Side-chain swaps in a nanobody modelled against VPS25

A valine on a β-strand of the ESCRT-II subunit VPS25, from Chlorophyta, offers both a hydrophobic side chain and a backbone open to hydrogen bonding. It belongs to the site addressed by the nanobody described here. All structures are predictions, and every effect reported is calculated from them rather than measured.

Target sequence: MESNSFQTPFFWNYPPYFTLQPVKDSREKQINLWHDLILSYCKHQKIYVISGNATDRFPLFTNTSINRSLNQDAINTILGAAVTAGRAEWLGKEQDQCIVYWRSLKEWAELLYSFAQSTGQKDPVMTVEEISSGVETQGTELAGVHREVLVRAIRRLEKSDRARLFKGESGDDDGVKFFT

Starting nanobody: QVQLVESGGGLVQAGDSLRLSCAASGRTLDKYSIAWFRQAPGKEREFVAAIRWSGDSTYYADSVRGRFTISKDNAKNTVNLRMNSLKSEDTAIYYCAAFRVHNPELFYQPGLRGYWGQGTQVTVSS

Predicted structure:
């Protein structure tokens, strides 16, 4: 029992809502409830990327107290609708991992740029790893942010000429120059 | 903090070889690239060569490619620059630097923080 943890909503203990509803209006309400739950849980737990694979058993997709799990088709439908709505993004062609935007990519980009401005240094240069896990971001909203979110935020800043990404040998080696 | 100390400089004749060493201390280098820069009198500091500590990636300025070889010694926590076929144009103070970034395009950026040694003189006489 998680004592100071996330509060689950009533529908998560309602067994029929682990099966896609056959009536369109009910299904749309069901999907929206699942989206709200997923986004709020991921925000609370600071989870940026979730598995869309039923066998990986993401905690929300199974409720053992009522002996229910979302099947793969339900997960695909719920996450696919989130992607269509711009609240999530598939990683790769296999659709087995999904970025969840409980904070929008625009908001991530603005937080990132504001952080760069706060350093006091003209046109600061950092690695993606430094931003996500370096001492300068400890205690900020950037601490622990997934590299795929950061790279996309940087790409957005590039489109507005506020940053330039320099690709490394791996994602953690990627460097960024901010134009402040 | 990373502290860097260069050694191995000296006076040599054109065509000779020389080996510079950069000893690092203060913390692990696994997230750093170590680079050599040089500065001749009246000129700006210029990139010479770099090696990524975690891995084998090396980079060379065009002016030294094929003549200089950068390598590392994990046990001694040092980076070495073997300089062959030295020319009078190679005369400079050679500096060792450590950067958190690995792409040499970034090494000249004024917004990049780095750790620098005090330098070692290399003089190549004709």
């Amino acid at each position: 029992m998680e004592s100071n943890s996330f509060q689950t909503p009533f529908f998560w203990n309602y067994p029929p809502y682990f099966t896609l509803q056959p009536v369109k209006d009910s299904r749309e309400k069901q999907i929206n409830l699942w989206h709200d739950l997923i986004l709020s849980y991921c925000k609370h737990q600071k989870i940026y990327v979730i598995s869309g694979n039923a066998t990986d058993r993401f905690p929300l997709f199974t409720n053992t107290s009522i002996n229910r799990s979302l099947n793969q088709d339900a997960i695909n439908t719920i996450l696919g609708a989130a992607v269509t709505a711009g609240r999530a993004e598939w990683l790769g062609k296999e659709q087995d991992q999904c970025i969840v935007y409980w904070r929008s990519l625009k908001e991530w980009a603005e937080l990132l740029y504001s952080f760069a401005q706060s350093t006091g240094q003209k046109d600061p240069v950092m690695t993606v790893e430094e931003i996500s896990s370096g001492v300068e971001t400890q205690g900020t909203e950037l601490a622990g942010v997934h590299r795929e979110v950061l790279v996309r935020a940087i790409r957005r800043l590039e489109k507005s000429d506020r940053a330039r990404l320099f690709k490394g040998e791996s994602g953690d080696d990627d460097g960024v120059k901010f134009f402040t | 903090q990373v502290q860097l100390v260069e050694s191995g400089g000296g006076l040599v004749q054109a065509g000779d070889s020389l080996r510079l060493s950069c000893a690092a201390s203060g913390r692990t280098l696994d997230k750093y690239s170590i680079a050599w820069f040089r500065q001749a009198p009246g000129k700006e500091r210029e990139f010479v060569a770099a090696i990524r500590w975690s891995g084998d990636s090396t980079y060379y300025a065009d002016s030294v490619r094929g003549r200089f070889t950068i390598s590392k010694d994990n046990a001694k926590n040092t980076v070495n620059l073997r300089m062959n076929s030295l020319k009078s144009e190679d005369t400079a103070i050679y500096y060792c630097a450590a950067f958190r970034v690995h792409n040499p395009e970034l090494f000249y950026q004024p917004g990049l923080r780095g750790y620098w040694g005090q330098g070692t003189q290399v003089t190549v006489s004709s």

Numbering is sequential along each chain, without an antibody scheme. The valine is target Val125, which lies near Phe166, Lys177 and the acidic Glu129, Glu130, Glu169 and Asp173. All swaps are in the nanobody. Each mutant is built on and compared with the current lead, initially the starting design, and replaces it only if predicted to be better.

Ser57Glu/Tyr59Asp is predicted to weaken binding greatly. In the lead, Ser57 of CDR2 hydrogen-bonds to target Glu169, while Tyr59 has no steady partner. The mutant cannot be placed reliably on the target, but two added carboxylates near an acidic loop could be repelled.

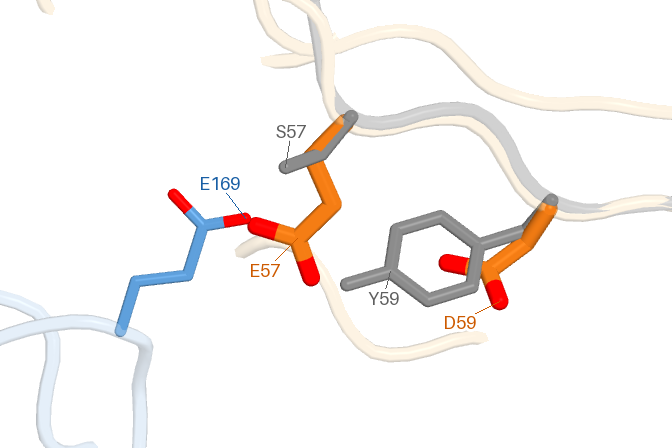
Ser57Glu/Tyr59Asp overlaid on the lead's pose near Glu169, with old side chains gray, new ones orange and target residues blue. Each close-up shows one of several predicted models, with close polar atoms joined by dashes; some don't hold up in repeat predictions, and the text doesn't count them.

Ser57Gly/Arg100Leu/Leu112Phe likely binds far worse. Glycine lacks the hydroxyl that serves target Glu169, and leucine cannot reproduce the salt bridge from Arg100, in CDR3, to target Glu129. Phenylalanine also adds bulk where Leu112 meets target Val125. With the pose uncertain, any of these could be responsible.

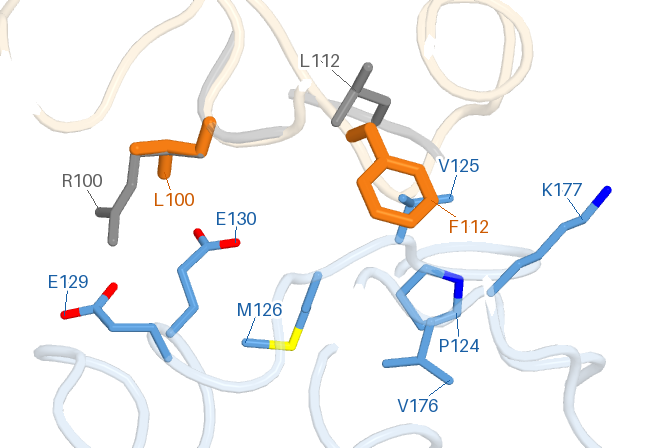
Arg100Leu and Leu112Phe overlaid on the lead's pose near target Val125, Glu129 and Glu130.

Should the binder carry Arg52Tyr/Asn103Lys/Gly111Asp, its predicted affinity falls sharply. Arg52 of CDR2 bridges target Glu169 and Asp173, which neutral tyrosine cannot do. In CDR3, Asn103 only grazes target Phe166 and Lys167, but Gly111 hydrogen-bonds backbone to backbone with target Val125, where a side chain may intrude. No dependable pose emerges.

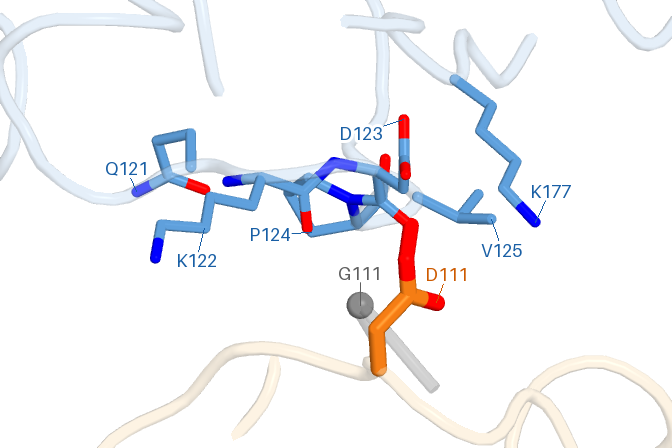
Gly111Asp beside target Gln121 to Val125 and Lys177.

For Arg100Met/Gly111Asp/Arg113Tyr, the computed affinity declines. Methionine keeps a long side chain at position 100 but no charge for target Glu129, and aspartate again replaces the glycine. Arg113 of CDR3 only skims target Gln121 and Glu136. The placement is doubtful, and the contacts do not explain why this loss is smaller.

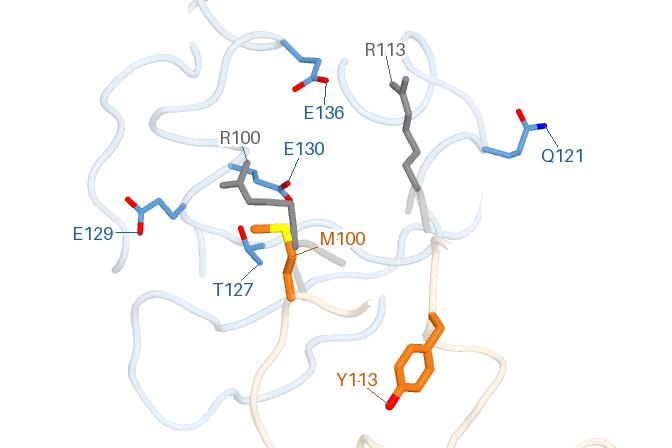
Arg100Met and Arg113Tyr with target Gln121, Glu129, Glu130 and Glu136.

Ser33Ala/Ser57Asn/Gly111Asn markedly weakens modelled binding and leaves the pose unsettled. Ser33 of CDR1 has no stable target contact, and asparagine at 57 could in principle still donate a hydrogen bond. Position 111 now bears a neutral side chain, which hints that the difficulty there goes beyond charge.

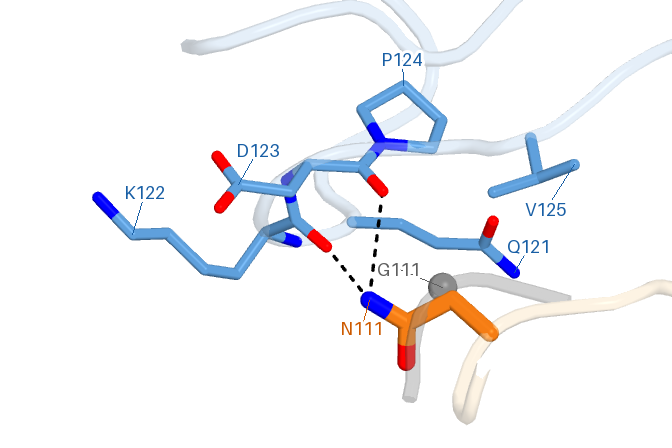
Gly111Asn beside target Gln121 to Val125.

His102Ala/Asn103Ala/Leu106Ile likely means worse binding. The alanines remove the His102 ring that rests against target Asp173 and the lightly engaged Asn103 amide. Leu106 lies on target Val125 and Phe166, and isoleucine, branching nearer the backbone, may fit differently. The mutant's orientation is too uncertain to check this.

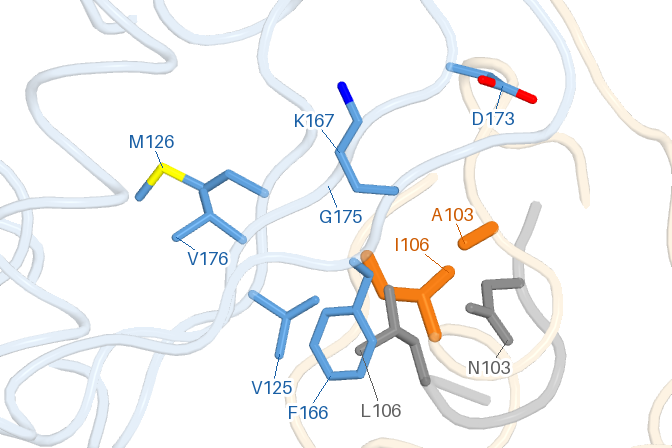
Leu106Ile and Asn103Ala near target Val125, Phe166, Lys167 and Asp173.

With Tyr59Gly/His102Ala/Gly111Asp, affinity is expected to drop steeply, and no convincing pose is found. Tyr59 has no steady contact to lose, though glycine might loosen CDR2. The other swaps remove the ring beside target Asp173 and may disturb backbone pairing with target Val125.

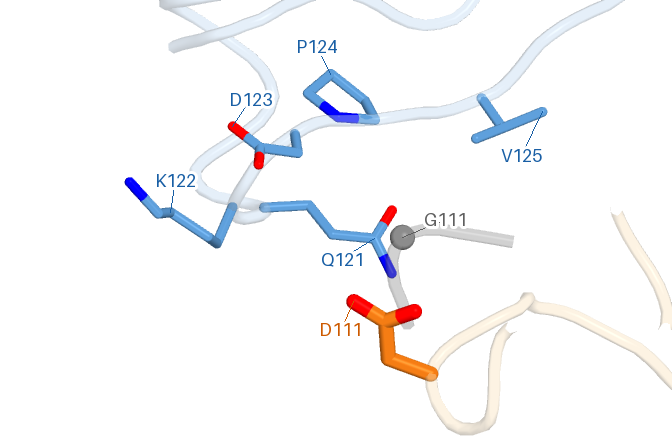
Gly111Asp overlaid on the lead's pose beside target Gln121 to Val125.

For Arg100Asn/His102Thr/Gly111Met, predicted affinity declines severely. Asparagine is too short and neutral to replace Arg100 at target Glu129 and Glu130, while threonine offers target Asp173 less surface than histidine. Methionine may crowd the approach to target Val125. These remain inferences, since the model gives no firm placement.

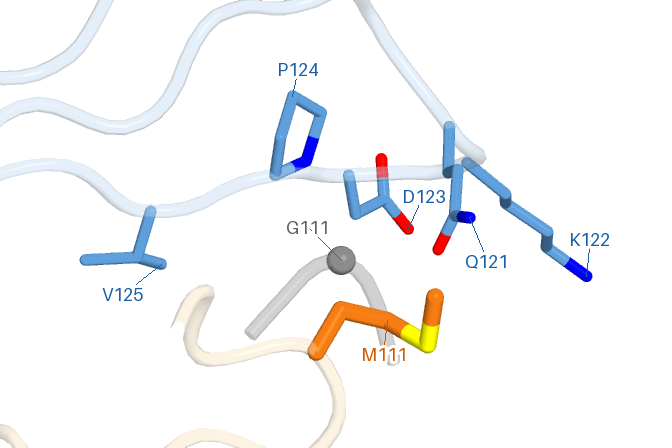
Gly111Met beside target Gln121 to Val125.

Ser57Asp/Leu106Arg/Arg113Asn is predicted to weaken binding substantially. Aspartate replaces the hydrogen-bond partner of target Glu169 with a like charge, and arginine puts a charge where Leu106 covers hydrophobic target Val125 and Phe166. Arg113 has only marginal contacts to give up. The resulting pose is unreliable.

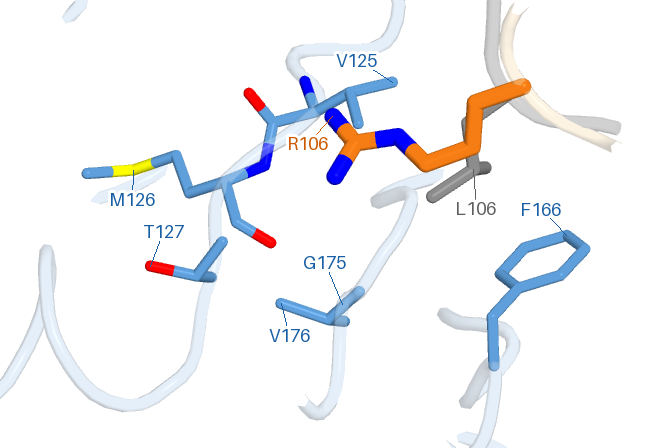
Leu106Arg overlaid on the lead's pose near target Val125, Phe166 and Gly175.

Ser57Arg/Leu106Asp/Gly111Thr likely binds much worse, with no trustworthy pose. Arginine could complement target Glu169, but any benefit is hidden. Aspartate would be costly to bury against target Val125 and Phe166, and threonine adds a branch at the backbone-paired position. The starting design remains the current lead.

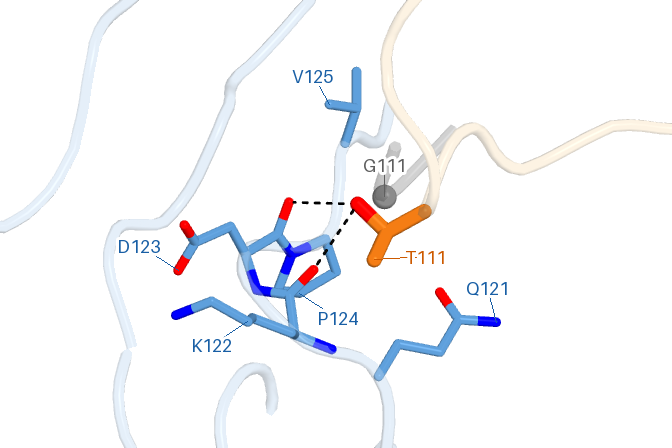
Gly111Thr beside target Gln121 to Val125.

Should the binder carry Val101Ile/Asn103His/Gln109Glu, its predicted affinity rises. Val101 touches target Thr127, whereas the larger isoleucine meets target Val125. His103 turns a glancing contact into packing against target Phe166 and a hydrogen bond to the target Lys167 backbone. Glu109 keeps glutamine's shape and its contact with target Val125, while the hydrogen bond to target Lys177 becomes a salt bridge. Each change plausibly helps, though none is isolated. All three CDR3 swaps are carried forward in the new lead.

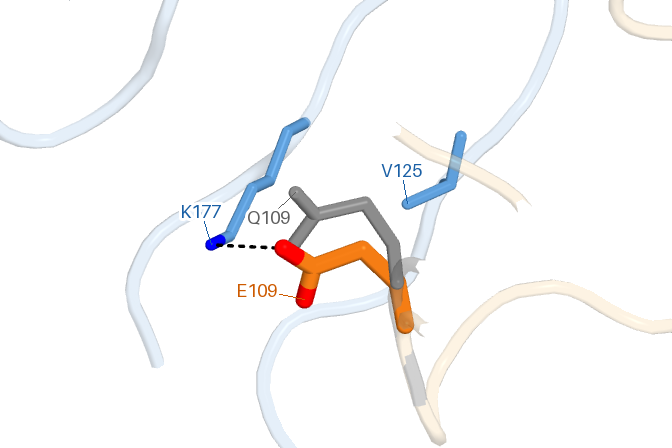
Gln109Glu with target Val125 and Lys177.

For Arg52Lys/His102Asn/Glu109Ile, computed affinity declines heavily. Lysine retains the charge but lacks the broad guanidinium group with which Arg52 engages target Glu169 and Asp173. Asparagine removes the ring at 102, and isoleucine cannot pair with target Lys177. An ill-defined pose leaves their contributions unresolved.

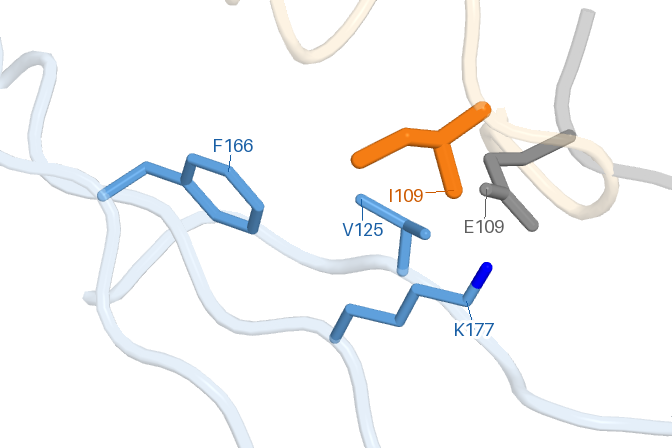
Glu109Ile with target Val125, Phe166 and Lys177.

His102Phe/His103Asn/Phe107Leu weakens predicted binding. Phe102 gives up target Asp173 and only brushes target Glu169. Asn103 holds the hydrogen bond to the target Lys167 backbone but loses the packing against target Phe166, while position 107 has no steady contact either way. Elsewhere, Leu106 gains contact with target Val125, but Lys31 of CDR1 and Arg52 stop packing against target Glu129 and Glu169, respectively, and Ser57 loses its hydrogen bond. The reduced packing may account for the decline.

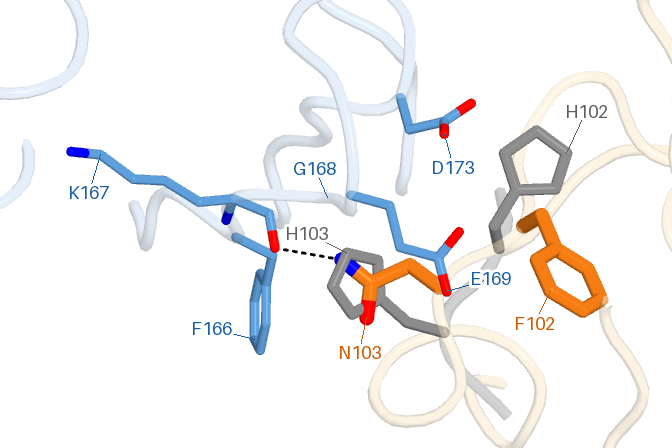
His102Phe and His103Asn near target Phe166, Lys167, Glu169 and Asp173.

His102Tyr/Glu109Met/Gly111Asn likely gives far worse binding, and its placement is uncertain. Tyrosine keeps a ring at the position facing target Asp173, although with different geometry. Methionine forfeits the salt bridge to target Lys177, and asparagine may again hinder the backbone pairing with target Val125.

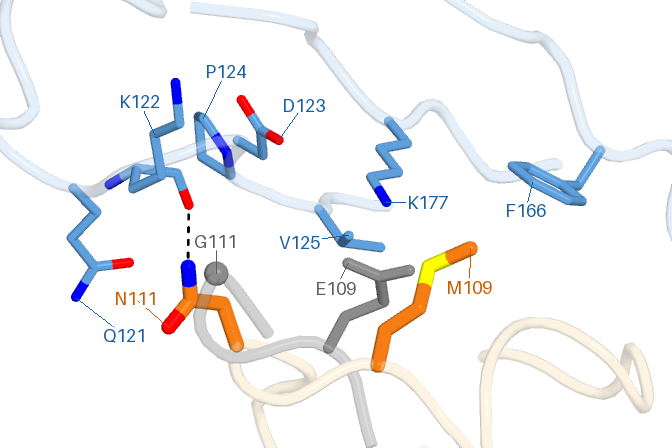
Glu109Met and Gly111Asn near target Pro124, Val125, Phe166 and Lys177.

With Arg100Asn/Ile101Thr/Glu109Trp, affinity is expected to fall a long way. The swaps remove the charges that pair with target Glu129 and Lys177, and put a smaller, polar residue where Ile101 meets target Val125. Tryptophan's extra surface apparently cannot compensate, though no reliable pose is available.

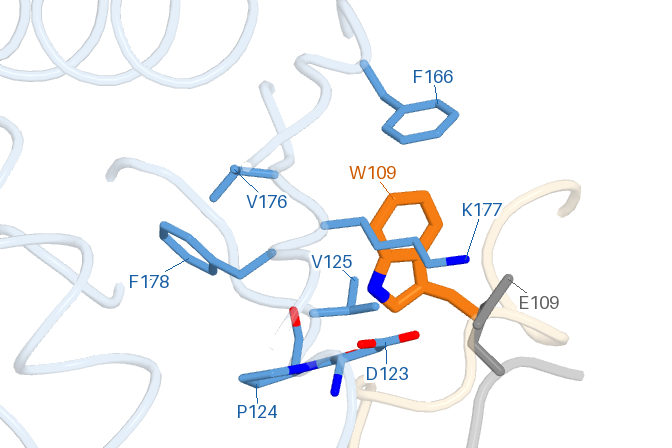
Glu109Trp overlaid on the lead's pose near target Val125, Phe166 and Lys177.

For Phe99Leu/His102Trp/Glu105Lys, predicted affinity improves. Position 99 makes no steady contact before or after. Trp102 keeps the contact with target Asp173 using a larger ring. Glu105 only grazes target Phe166, whereas Lys105 lies against it, albeit near the like charge of target Arg164. Ile101 gains target Met126, and Leu106 gains target Val125 and Gly175, while Arg52 and Ser57 both release target Glu169. Closer CDR3 packing may outweigh those losses, but no single swap can be credited. This mutant becomes the current lead.

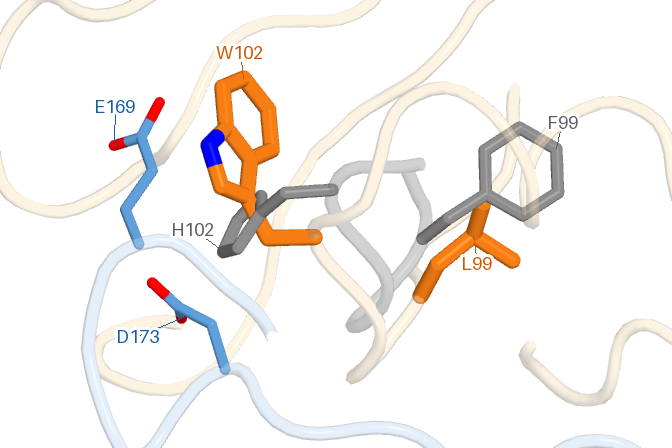
Phe99Leu and His102Trp with target Glu169 and Asp173.

The best design overall carries Phe99Leu/Val101Ile/His102Trp/Asn103His/Glu105Lys/Gln109Glu. It is predicted to bind far better than the start, with moderate confidence in its interface.

Final nanobody: QVQLVESGGGLVQAGDSLRLSCAASGRTLDKYSIAWFRQAPGKEREFVAAIRWSGDSTYYADSVRGRFTISKDNAKNTVNLRMNSLKSEDTAIYYCAALRIWHPKLFYEPGLRGYWGQGTQVTVSS

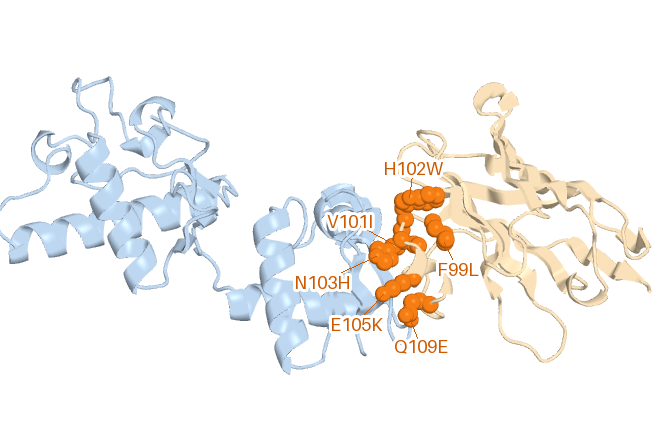
The final complex, with the target pale blue, the nanobody pale orange and side chains differing from the start as orange spheres.

The predictions favor a CDR3 that covers the target's hydrophobic strand residues, with matched charges around them. In the best design, binder Ile101 lies on target Met126 and Thr127, Leu106 on target Val125, Phe166 and Gly175, and His103 and Lys105 on target Phe166. Binder Glu109 pairs with target Lys177. Positive side chains serve the target's acids: binder Lys31 and Arg100 at Glu129, Arg52 at Asp173, and Arg113 at Glu136. Contact with target Glu169 appears dispensable.

At binder position 102, histidine and tryptophan both lie against target Asp173, perhaps helped by a ring NH, whereas mutants with phenylalanine, tyrosine or smaller residues fare worse. Position 111 appears to need glycine for backbone pairing with target Val125, since every mutant with a side chain there declines. The predictions also argue against replacing Arg52 or Ser57, charging position 106, or putting neutral residues at 100 and hydrophobic ones at 109. Because the swaps always come in groups, each of these preferences is an inference.